Binding this site on the 2'-5' RNA ligase from Lentisphaerota means covering exposed aromatic rings on a helix while accommodating the acidic side chains beside them. The binder is a nanobody (VHH). All structures and binding outcomes here are computational estimates, and none has been measured.

Target: MEELIESPAYIVLDIPSPMAEWIKLVRQRFDEERSRLPAEITLTGSCGTGLISKGQSLREISALLDEAVKKIEPFSAEFGDVQRFENTDIYFLDVKDPEPFRNAHRIISESGIRFEPSPYPYRPHCTLKLRKPPKSVEEFFELFFLQAPKEPFTLNLLSVYSLPGPDSCELLYKSELGRS

Starting nanobody: EVQLQASGGGLVQAGGSLRLSCAASGRISDNYIMAWFRQAPGKEREFVTAIRWGSGKTSYTDSVKGRFTISRDNAKNTVYLEMNSLKPEDTAVYYCATDKLSLRGAASLVAKFKYWGQGTQVTVSS

Predicted complex (target, then binder):
């Protein structure tokens, strides 16, 4: 029996340890509601290519994804500065070199998986705070001038997540980047 | 240990411009924030603008955005505040301050800064 995706679903690059733990600590300070969520860098969903369209089978999506990731070599990444999306209360870490992310995004977008459209251009990022402004000038200052650890980290894993409800995030599939 | 010297204040007509300077003694670490605060008579000291020494990343309070510009000169160990389109409401003693920041906050933004310069008076007449 083939299982269809019926909840919002999206694709991300997994942030490895120890950077993942640092992201979760930052979220505990500035957006505790998100502190339980995985530390990840967006590939689809919020910008560029949108959510995975409903009614597709997980088996088919997984197979298409496994073929696509063969074309994406693992790569080294570094975070840039904290930024805010204009006219929002969304604070995120930018990446220093977006080109490997744009390449991965393009390959996934062209994989054959069906995606909803998004009105926003693709911008690789890791969200730190969502929906609520900082509670004070002090909190804004601490968040805006926050510096991520400068150590590079390797991106070699891609995950498909779903959000079946407002407080839950489920891992559906994981795929390893690179050629075999 | 850092010593700061603010200068460049004066009397100017509304709509005019001034440039403030804040010279620092010794080397400023890349992770330090250099900030300007101001205090009008009878009011609390308030944040105006800041710049991270190493990266040059800036922030401005809303009332000065588009009118004030903070910059730094690494060779002179100095931060500048270019103030344009000045209003009588900008009248205050302006202070520069510096510290490094961490994730753990203080009770107020003023309390987060350890090193302070002497103030320089800016007076904007109507």
């Amino acid at each position: 029996m083939e299982e269809l995706i019926e909840s919002p679903a999206y694709i991300v690059l997994d942030i490895p340890s120890p950077m993942a733990e640092w992201i979760k600590l930052v979220r505990q300070r500035f957006d505790e509601e998100r502190s339980r969520l995985p530390a990840e860098i967006t590939l689809t969903g919020s910008c560029g290519t949108g959510l995975i369209s409903k009614g597709q089978s997980l088996r088919e999506i997984s197979a298409l994804l496994d073929e696509a990731v063969k074309k994406i070599e693992p790569f080294s990444a570094e975070f840039g500065d904290v930024q805010r999306f204009e006219n929002t209360d969304i604070y995120f870490l930018d990446v220093k070199d977006p080109e490997p992310f744009r390449n991965a995004h393009r390959i996934i977008s062209e994989s054959g998986i069906r995606f909803e459209p998004s009105p926003y251009p693709y911008r690789p990022h890791c969200t730190l705070k969502l929906r609520k402004p900082p509670k004070s000038v002090e909190e804004f200052f601490e968040l805006f001038f926050l510096q991520a650890p400068k150590e590079p980290f390797t991106l070699n894993l891609l995950s498909v997540y779903s959000l079946p409800g407002p407080d839950s995030c489920e891992l559906l599939y994981k795929s390893e980047l690179g050629r075999s | 240990e850092v010593q700061l010297q603010a200068s460049g204040g004066g009397l100017v007509q509304a709509g005019g411009s001034l440039r403030l300077s804040c010279a620092a003694s010794g080397r400023i670490s890349d992770n330090y924030i250099m900030a300007w605060f101001r205090q009008a008579p009878g009011k609390e000291r308030e944040f105006v603008t800041a710049i991270r020494w190493g990266s040059g990343k800036t922030s401005y309070t809303d009332s000065v955005k588009g009118r004030f510009t903070i910059s730094r000169d690494n060779a002179k160990n100095t931060v500048y505040l270019e103030m344009n389109s000045l209003k009588p409401e900008d009248t205050a003693v302006y202070y520069c301050a510096t510290d490094k920041l961490s994730l753990r906050g203080a009770a107020s933004l003023v309390a987060k800064f350890k090193y302070w310069g002497q103030g320089t008076q800016v007076t904007v007449s109507s």

Numbering is sequential along each chain and follows no antibody scheme. Initially, the nanobody gathers around target Phe141, Phe144 and Phe145, with its CDR2 loop reaching target Asp81 and CDR3 meeting target Glu138 and Glu142. All mutations are in the nanobody.

## Candidate 1

Mutating arginine 52 to methionine in CDR2, with glycine 105 to tryptophan and leucine 109 to valine in CDR3, is predicted to diminish binding. No reliable pose emerges. Methionine cannot reproduce Arg52's hydrogen bonds to target Gln147 and the Phe145 backbone, which may contribute. The starting sequence remains the working design.

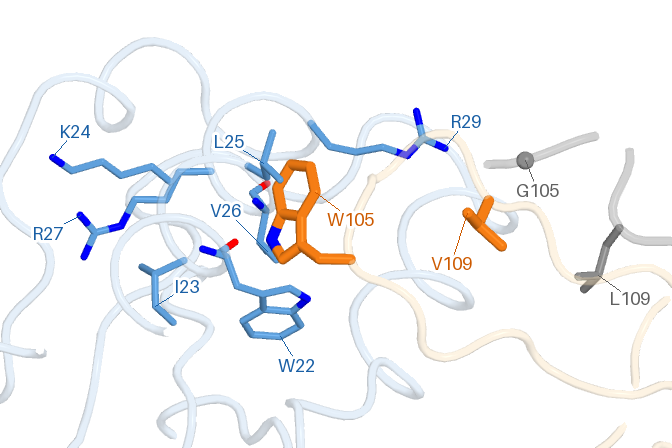
Glycine 105 to tryptophan and leucine 109 to valine are overlaid on the earlier pose, with old side chains gray, new ones orange and target residues, including Trp22, Val26 and Arg29, blue. In every panel, a dashed line is a polar contact in that particular model; only those that persist from model to model count as bonds in the text.

## Candidate 2

With asparagine 31 to aspartate in CDR1 and leucine 101 to isoleucine in CDR3, this candidate comes out ahead in the prediction and becomes the working design. Ile101 keeps leucine's contact with target Phe141 and adds Glu142, so its different branching may fit the helix better. Residue 31 still only grazes target Gln147. Elsewhere, nanobody Ser55 gains a hydrogen bond to target Asp81, while Leu109 stops packing against target Glu138.

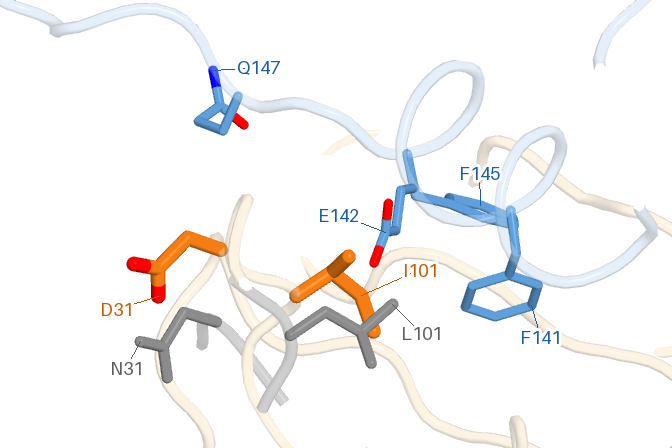
Leucine 101 to isoleucine and asparagine 31 to aspartate appear with target Phe141, Glu142, Phe145 and Gln147.

## Candidate 3

CDR3 takes isoleucine 101 to valine, glycine 105 to tyrosine and phenylalanine 113 to serine, and predicted binding is far weaker. Ile101 and Phe113 both lie against target Phe141 in the working design. Shrinking them plausibly uncovers that ring, although the new complex is too uncertain to show it.

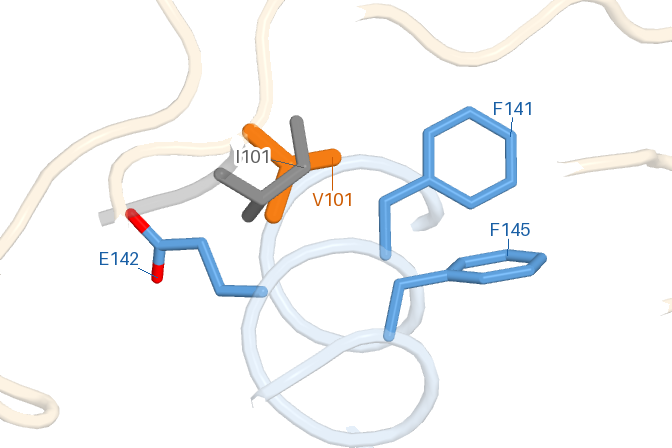
Isoleucine 101 to valine is shown with target Phe141, Glu142 and Phe145.

## Candidate 4

Isoleucine 33 to tyrosine, serine 59 to alanine and glycine 105 to tyrosine, one in each CDR, put this candidate far behind in the prediction. It has no dependable pose. Ile33 ordinarily fits against target Phe141 and Phe145, and Ser59 against Phe144 and Phe145. Tyr33 may crowd these rings, but its effect is not isolated.

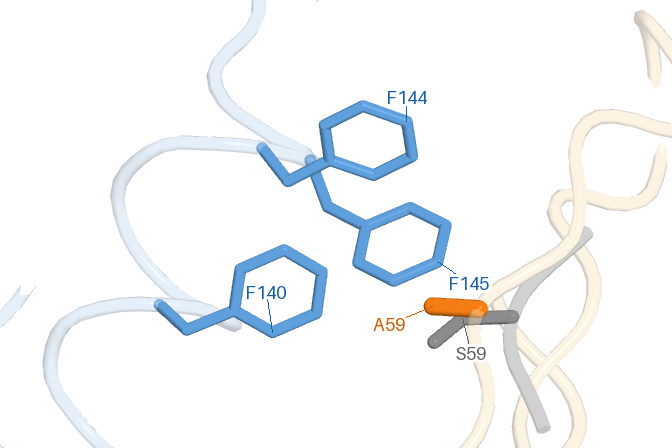
Serine 59 to alanine appears with target Phe140, Phe144 and Phe145.

## Candidate 5

Combining isoleucine 33 to serine, arginine 52 to tyrosine and leucine 109 to tyrosine is expected to make a much weaker binder. Its placement is unresolved. Likely costs are Ile33's nonpolar contact with the target rings and Arg52's salt bridge to target Asp81, which neutral tyrosine cannot form.

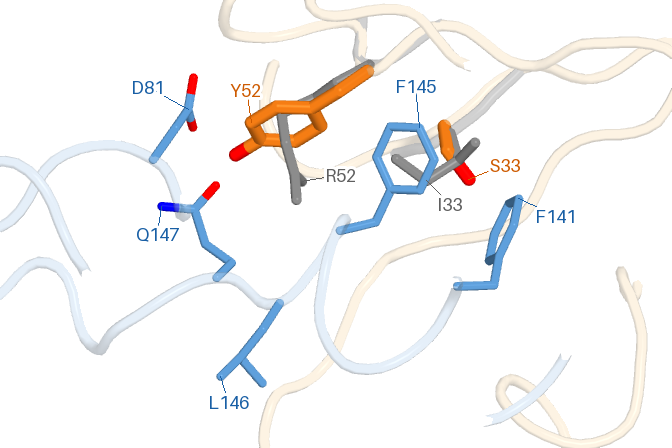
Arginine 52 to tyrosine and isoleucine 33 to serine are overlaid on the earlier pose with target Asp81, Phe141 and Phe145.

## Candidate 6

Lysine 100 to threonine, leucine 109 to isoleucine and lysine 112 to arginine, all in CDR3, are predicted to boost binding greatly, and all enter the working design. Ile109 packs against target Glu138 and Phe141, whereas leucine meets Glu138 through a backbone hydrogen bond. Arg112 preserves the salt bridge to target Glu142, and residue 100 has no persistent target contact in either form.

Neighbors adjust too: nanobody Ile101 reaches target Phe145, Asp31 settles against target Gln147, and Arg52 bonds to the target Leu146 backbone, while Ile33 and Ala50 leave target Phe141. The gain may reflect better overall seating, with no single mutation demonstrably responsible.

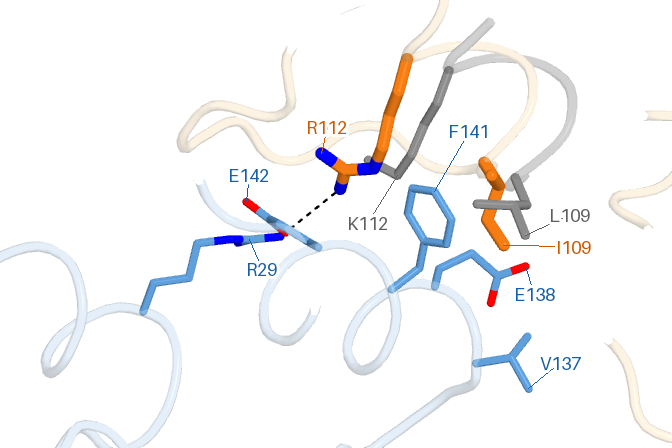
Leucine 109 to isoleucine and lysine 112 to arginine appear with target Glu138, Phe141 and Glu142.

## Candidate 7

After leucine 103 to isoleucine, isoleucine 109 to proline and phenylalanine 113 to tyrosine in CDR3, predicted binding is much weaker. Leu103 normally nestles among target Leu25, Val26, Arg29, Phe30 and Leu146, while the other two touch Phe141. Altered branching could spoil that fit, and proline could distort the loop, but no trustworthy pose confirms either.

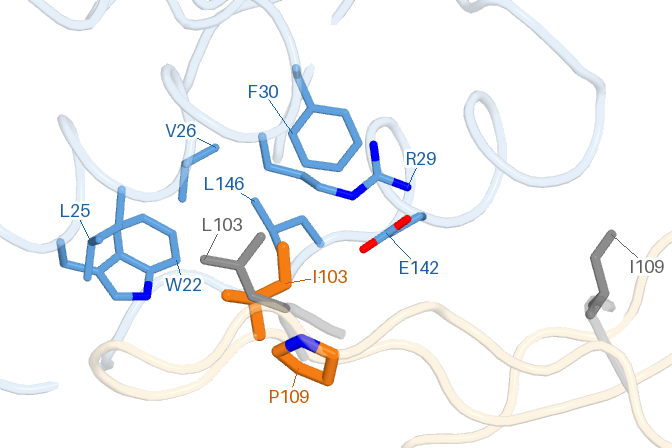
Leucine 103 to isoleucine and isoleucine 109 to proline are shown with target Leu25, Val26, Arg29, Phe30 and Leu146.

## Candidate 8

Carrying aspartate 31 to glycine and isoleucine 33 to valine in CDR1, plus arginine 112 to leucine in CDR3, this candidate is expected to be a stronger binder. It becomes the working design. Leu112 trades the salt bridge with target Glu142 for packing against Phe141, a ring that nanobody Ala50 also regains. Val33 retains target Phe145, while Gly31 only brushes target Gln147. Extra nonpolar cover may outweigh the lost charge pair, though the mutations are not tested separately.

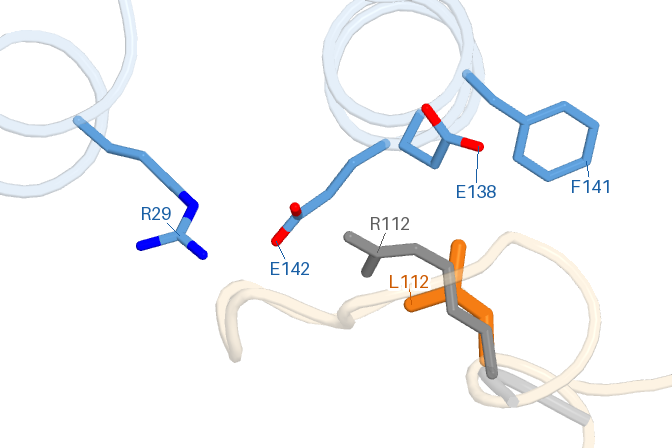
Arginine 112 to leucine appears with target Arg29, Glu138, Phe141 and Glu142.

## Candidate 9

Threonine 58 to valine in CDR2, with isoleucine 109 to phenylalanine and phenylalanine 113 to valine in CDR3, is predicted to diminish binding sharply. The complex cannot be modelled with confidence. Thr58 is peripheral, but Ile109 and Phe113 both meet target Phe141, suggesting that shape matters there as well as hydrophobicity.

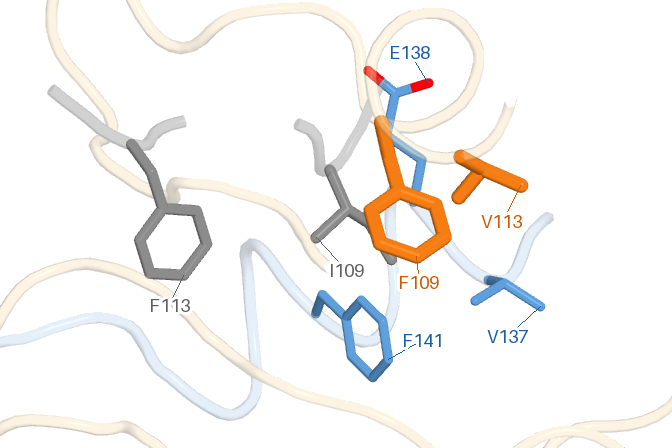
Isoleucine 109 to phenylalanine and phenylalanine 113 to valine appear with target Val137, Glu138 and Phe141.

## Candidate 10

CDR2 receives alanine 50 to threonine, arginine 52 to histidine and serine 55 to lysine, and the candidate comes out far behind in the prediction. Thr50 keeps alanine's contacts. His52 still touches target Phe145 but lacks arginine's salt bridge to Asp81 and hydrogen bonds to the Phe145 and Leu146 backbone. Lys55 now pairs with target Asp81 and bonds to Gln147, while nanobody Lys57 loses its own Asp81 bridge. New packing around target Phe141 apparently cannot offset the disrupted polar network.

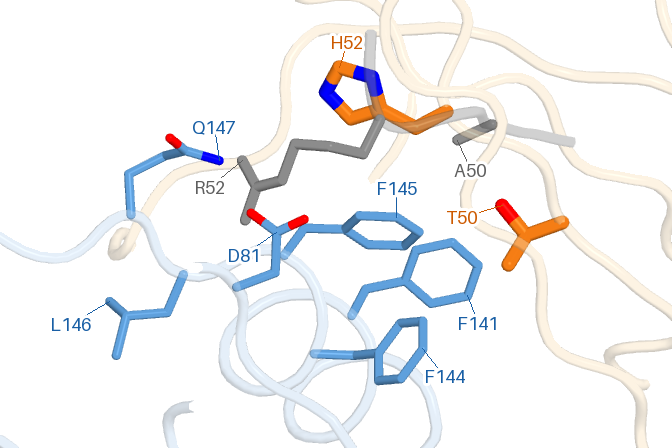
Arginine 52 to histidine and alanine 50 to threonine are shown with target Asp81, Phe141, Phe145 and Leu146.

## Candidate 11

With tyrosine 32 to aspartate in CDR1, and isoleucine 101 to serine and isoleucine 109 to leucine in CDR3, predicted binding is far weaker. No convincing pose forms. Tyr32 has no lasting target contact to lose, whereas Ile101 spans target Phe141, Glu142, Phe145 and Leu146, a surface that small, polar serine probably cannot cover.

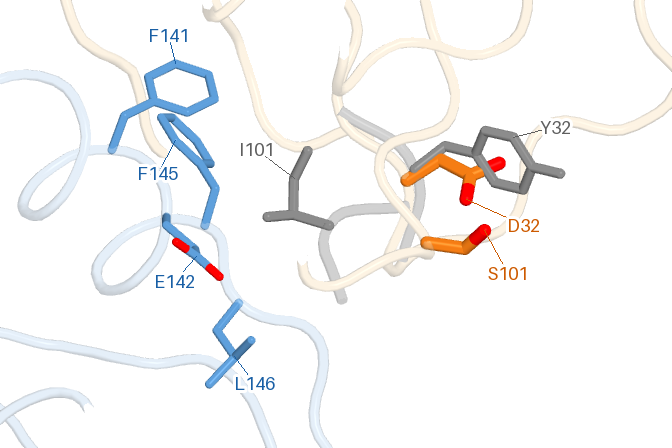
Isoleucine 101 to serine and tyrosine 32 to aspartate are overlaid on the earlier pose with target Phe141, Glu142, Phe145 and Leu146.

## Candidate 12

Isoleucine 101 to threonine and arginine 104 to leucine, both in CDR3, are expected to give a much weaker binder. Threonine keeps the branching but would bring a hydroxyl to a largely nonpolar patch. Arg104 bonds to target Glu142 through its backbone, so that contact alone does not explain a side-chain preference. The new pose is uncertain.

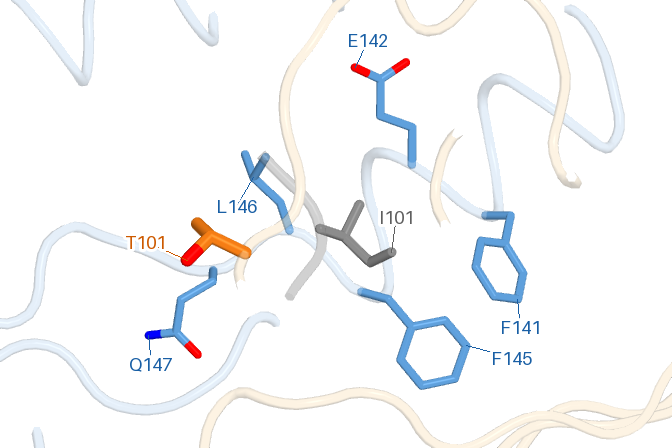
Isoleucine 101 to threonine is overlaid on the earlier pose with target Phe141, Glu142, Phe145 and Leu146.

## Candidate 13

Arginine 52 to glycine and isoleucine 109 to leucine leave this candidate far behind in the prediction. Gly52 gives up the bridge to target Asp81 and the hydrogen bonds to target backbone, and nanobody Ser55 and Lys57 also lose their polar links to Asp81. Leu109 retains target Glu138 and Phe141 and adds Val137, making the CDR2 losses the likelier cause.

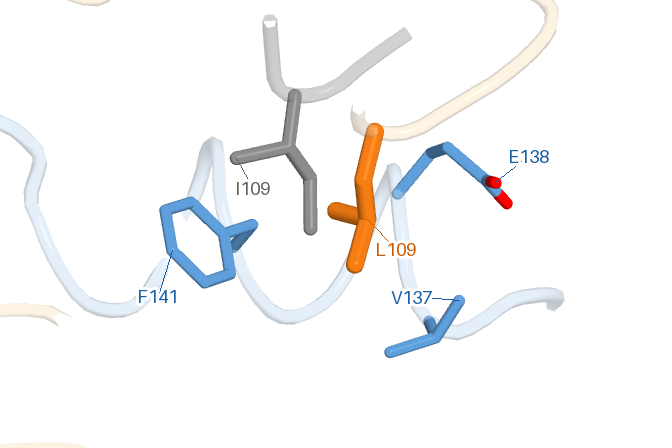
Isoleucine 109 to leucine appears with target Val137, Glu138 and Phe141.

## Candidate 14

Mutating isoleucine 101 to alanine, serine 102 to phenylalanine and leucine 103 to tyrosine in CDR3 is predicted to diminish binding severely. Without a credible pose, the explanation is tentative: alanine may leave a gap over target Phe141 and Phe145, and tyrosine may overfill the space beside target Val26 and Phe30.

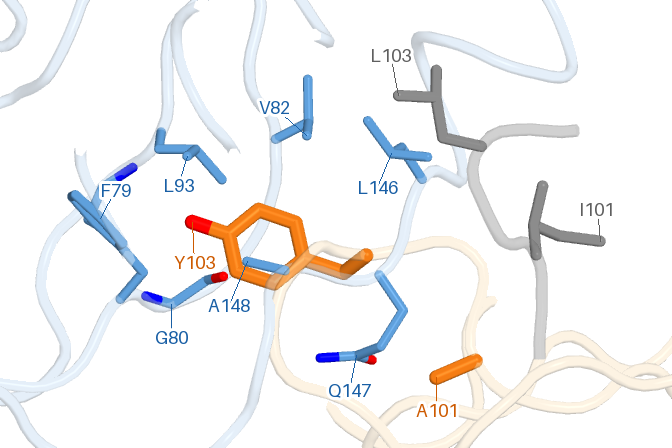
Leucine 103 to tyrosine and isoleucine 101 to alanine are overlaid on the earlier pose with target Phe79, Val82, Leu93 and Leu146.

## Candidate 15

Serine 102 to histidine and glycine 105 to lysine in CDR3 leave predicted binding essentially unchanged, and neither is kept. His102, like serine, only skims the target. Lys105 exchanges glycine's backbone hydrogen bond to target Glu142 for packing against Arg29, perhaps an even trade.

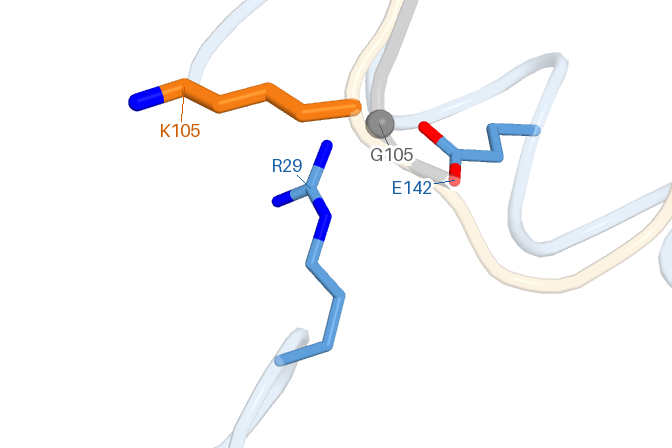
Glycine 105 to lysine is shown with target Arg29 and Glu142.

## What the predictions favor

Candidate 8, which inherits from candidates 2 and 6, is the best overall and is expected to be a far stronger binder than the start. Its confidently modelled complex carries the new nanobody residues Gly31, Val33, Thr100, Ile101, Ile109 and Leu112.

Final nanobody: EVQLQASGGGLVQAGGSLRLSCAASGRISDGYVMAWFRQAPGKEREFVTAIRWGSGKTSYTDSVKGRFTISRDNAKNTVYLEMNSLKPEDTAVYYCATDTISLRGAASIVALFKYWGQGTQVTVSS

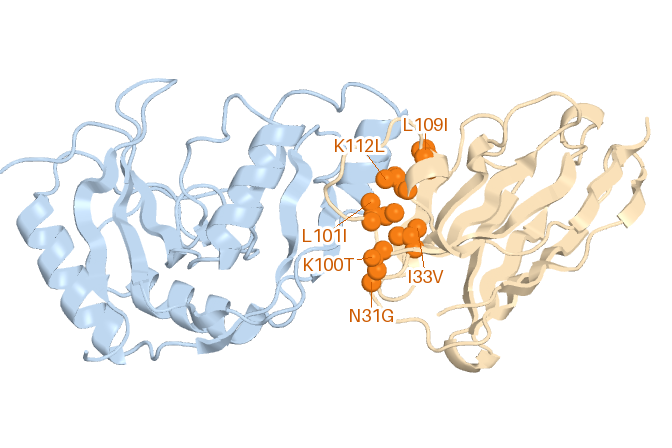
The final complex shows the target in pale blue and the nanobody in pale orange, with side chains that differ from the start as orange spheres.

The predictions favor closely fitted nonpolar cover for target Phe141 and Phe145, supplied by nanobody Val33, Phe47, Ala50, Ile101, Ile109, Leu112 and Phe113, with Leu103 filling the neighboring hydrophobic patch. They also favor a polar CDR2 edge, where Arg52, Ser55 and Lys57 engage target Asp81 and the long basic side chains bond to target backbone. A salt bridge from nanobody position 112 appears dispensable.

They argue against replacing nanobody Arg52, making position 101 smaller or polar, and reshaping Leu103 or Phe113. Because every candidate combines mutations, these preferences for individual positions remain inferences.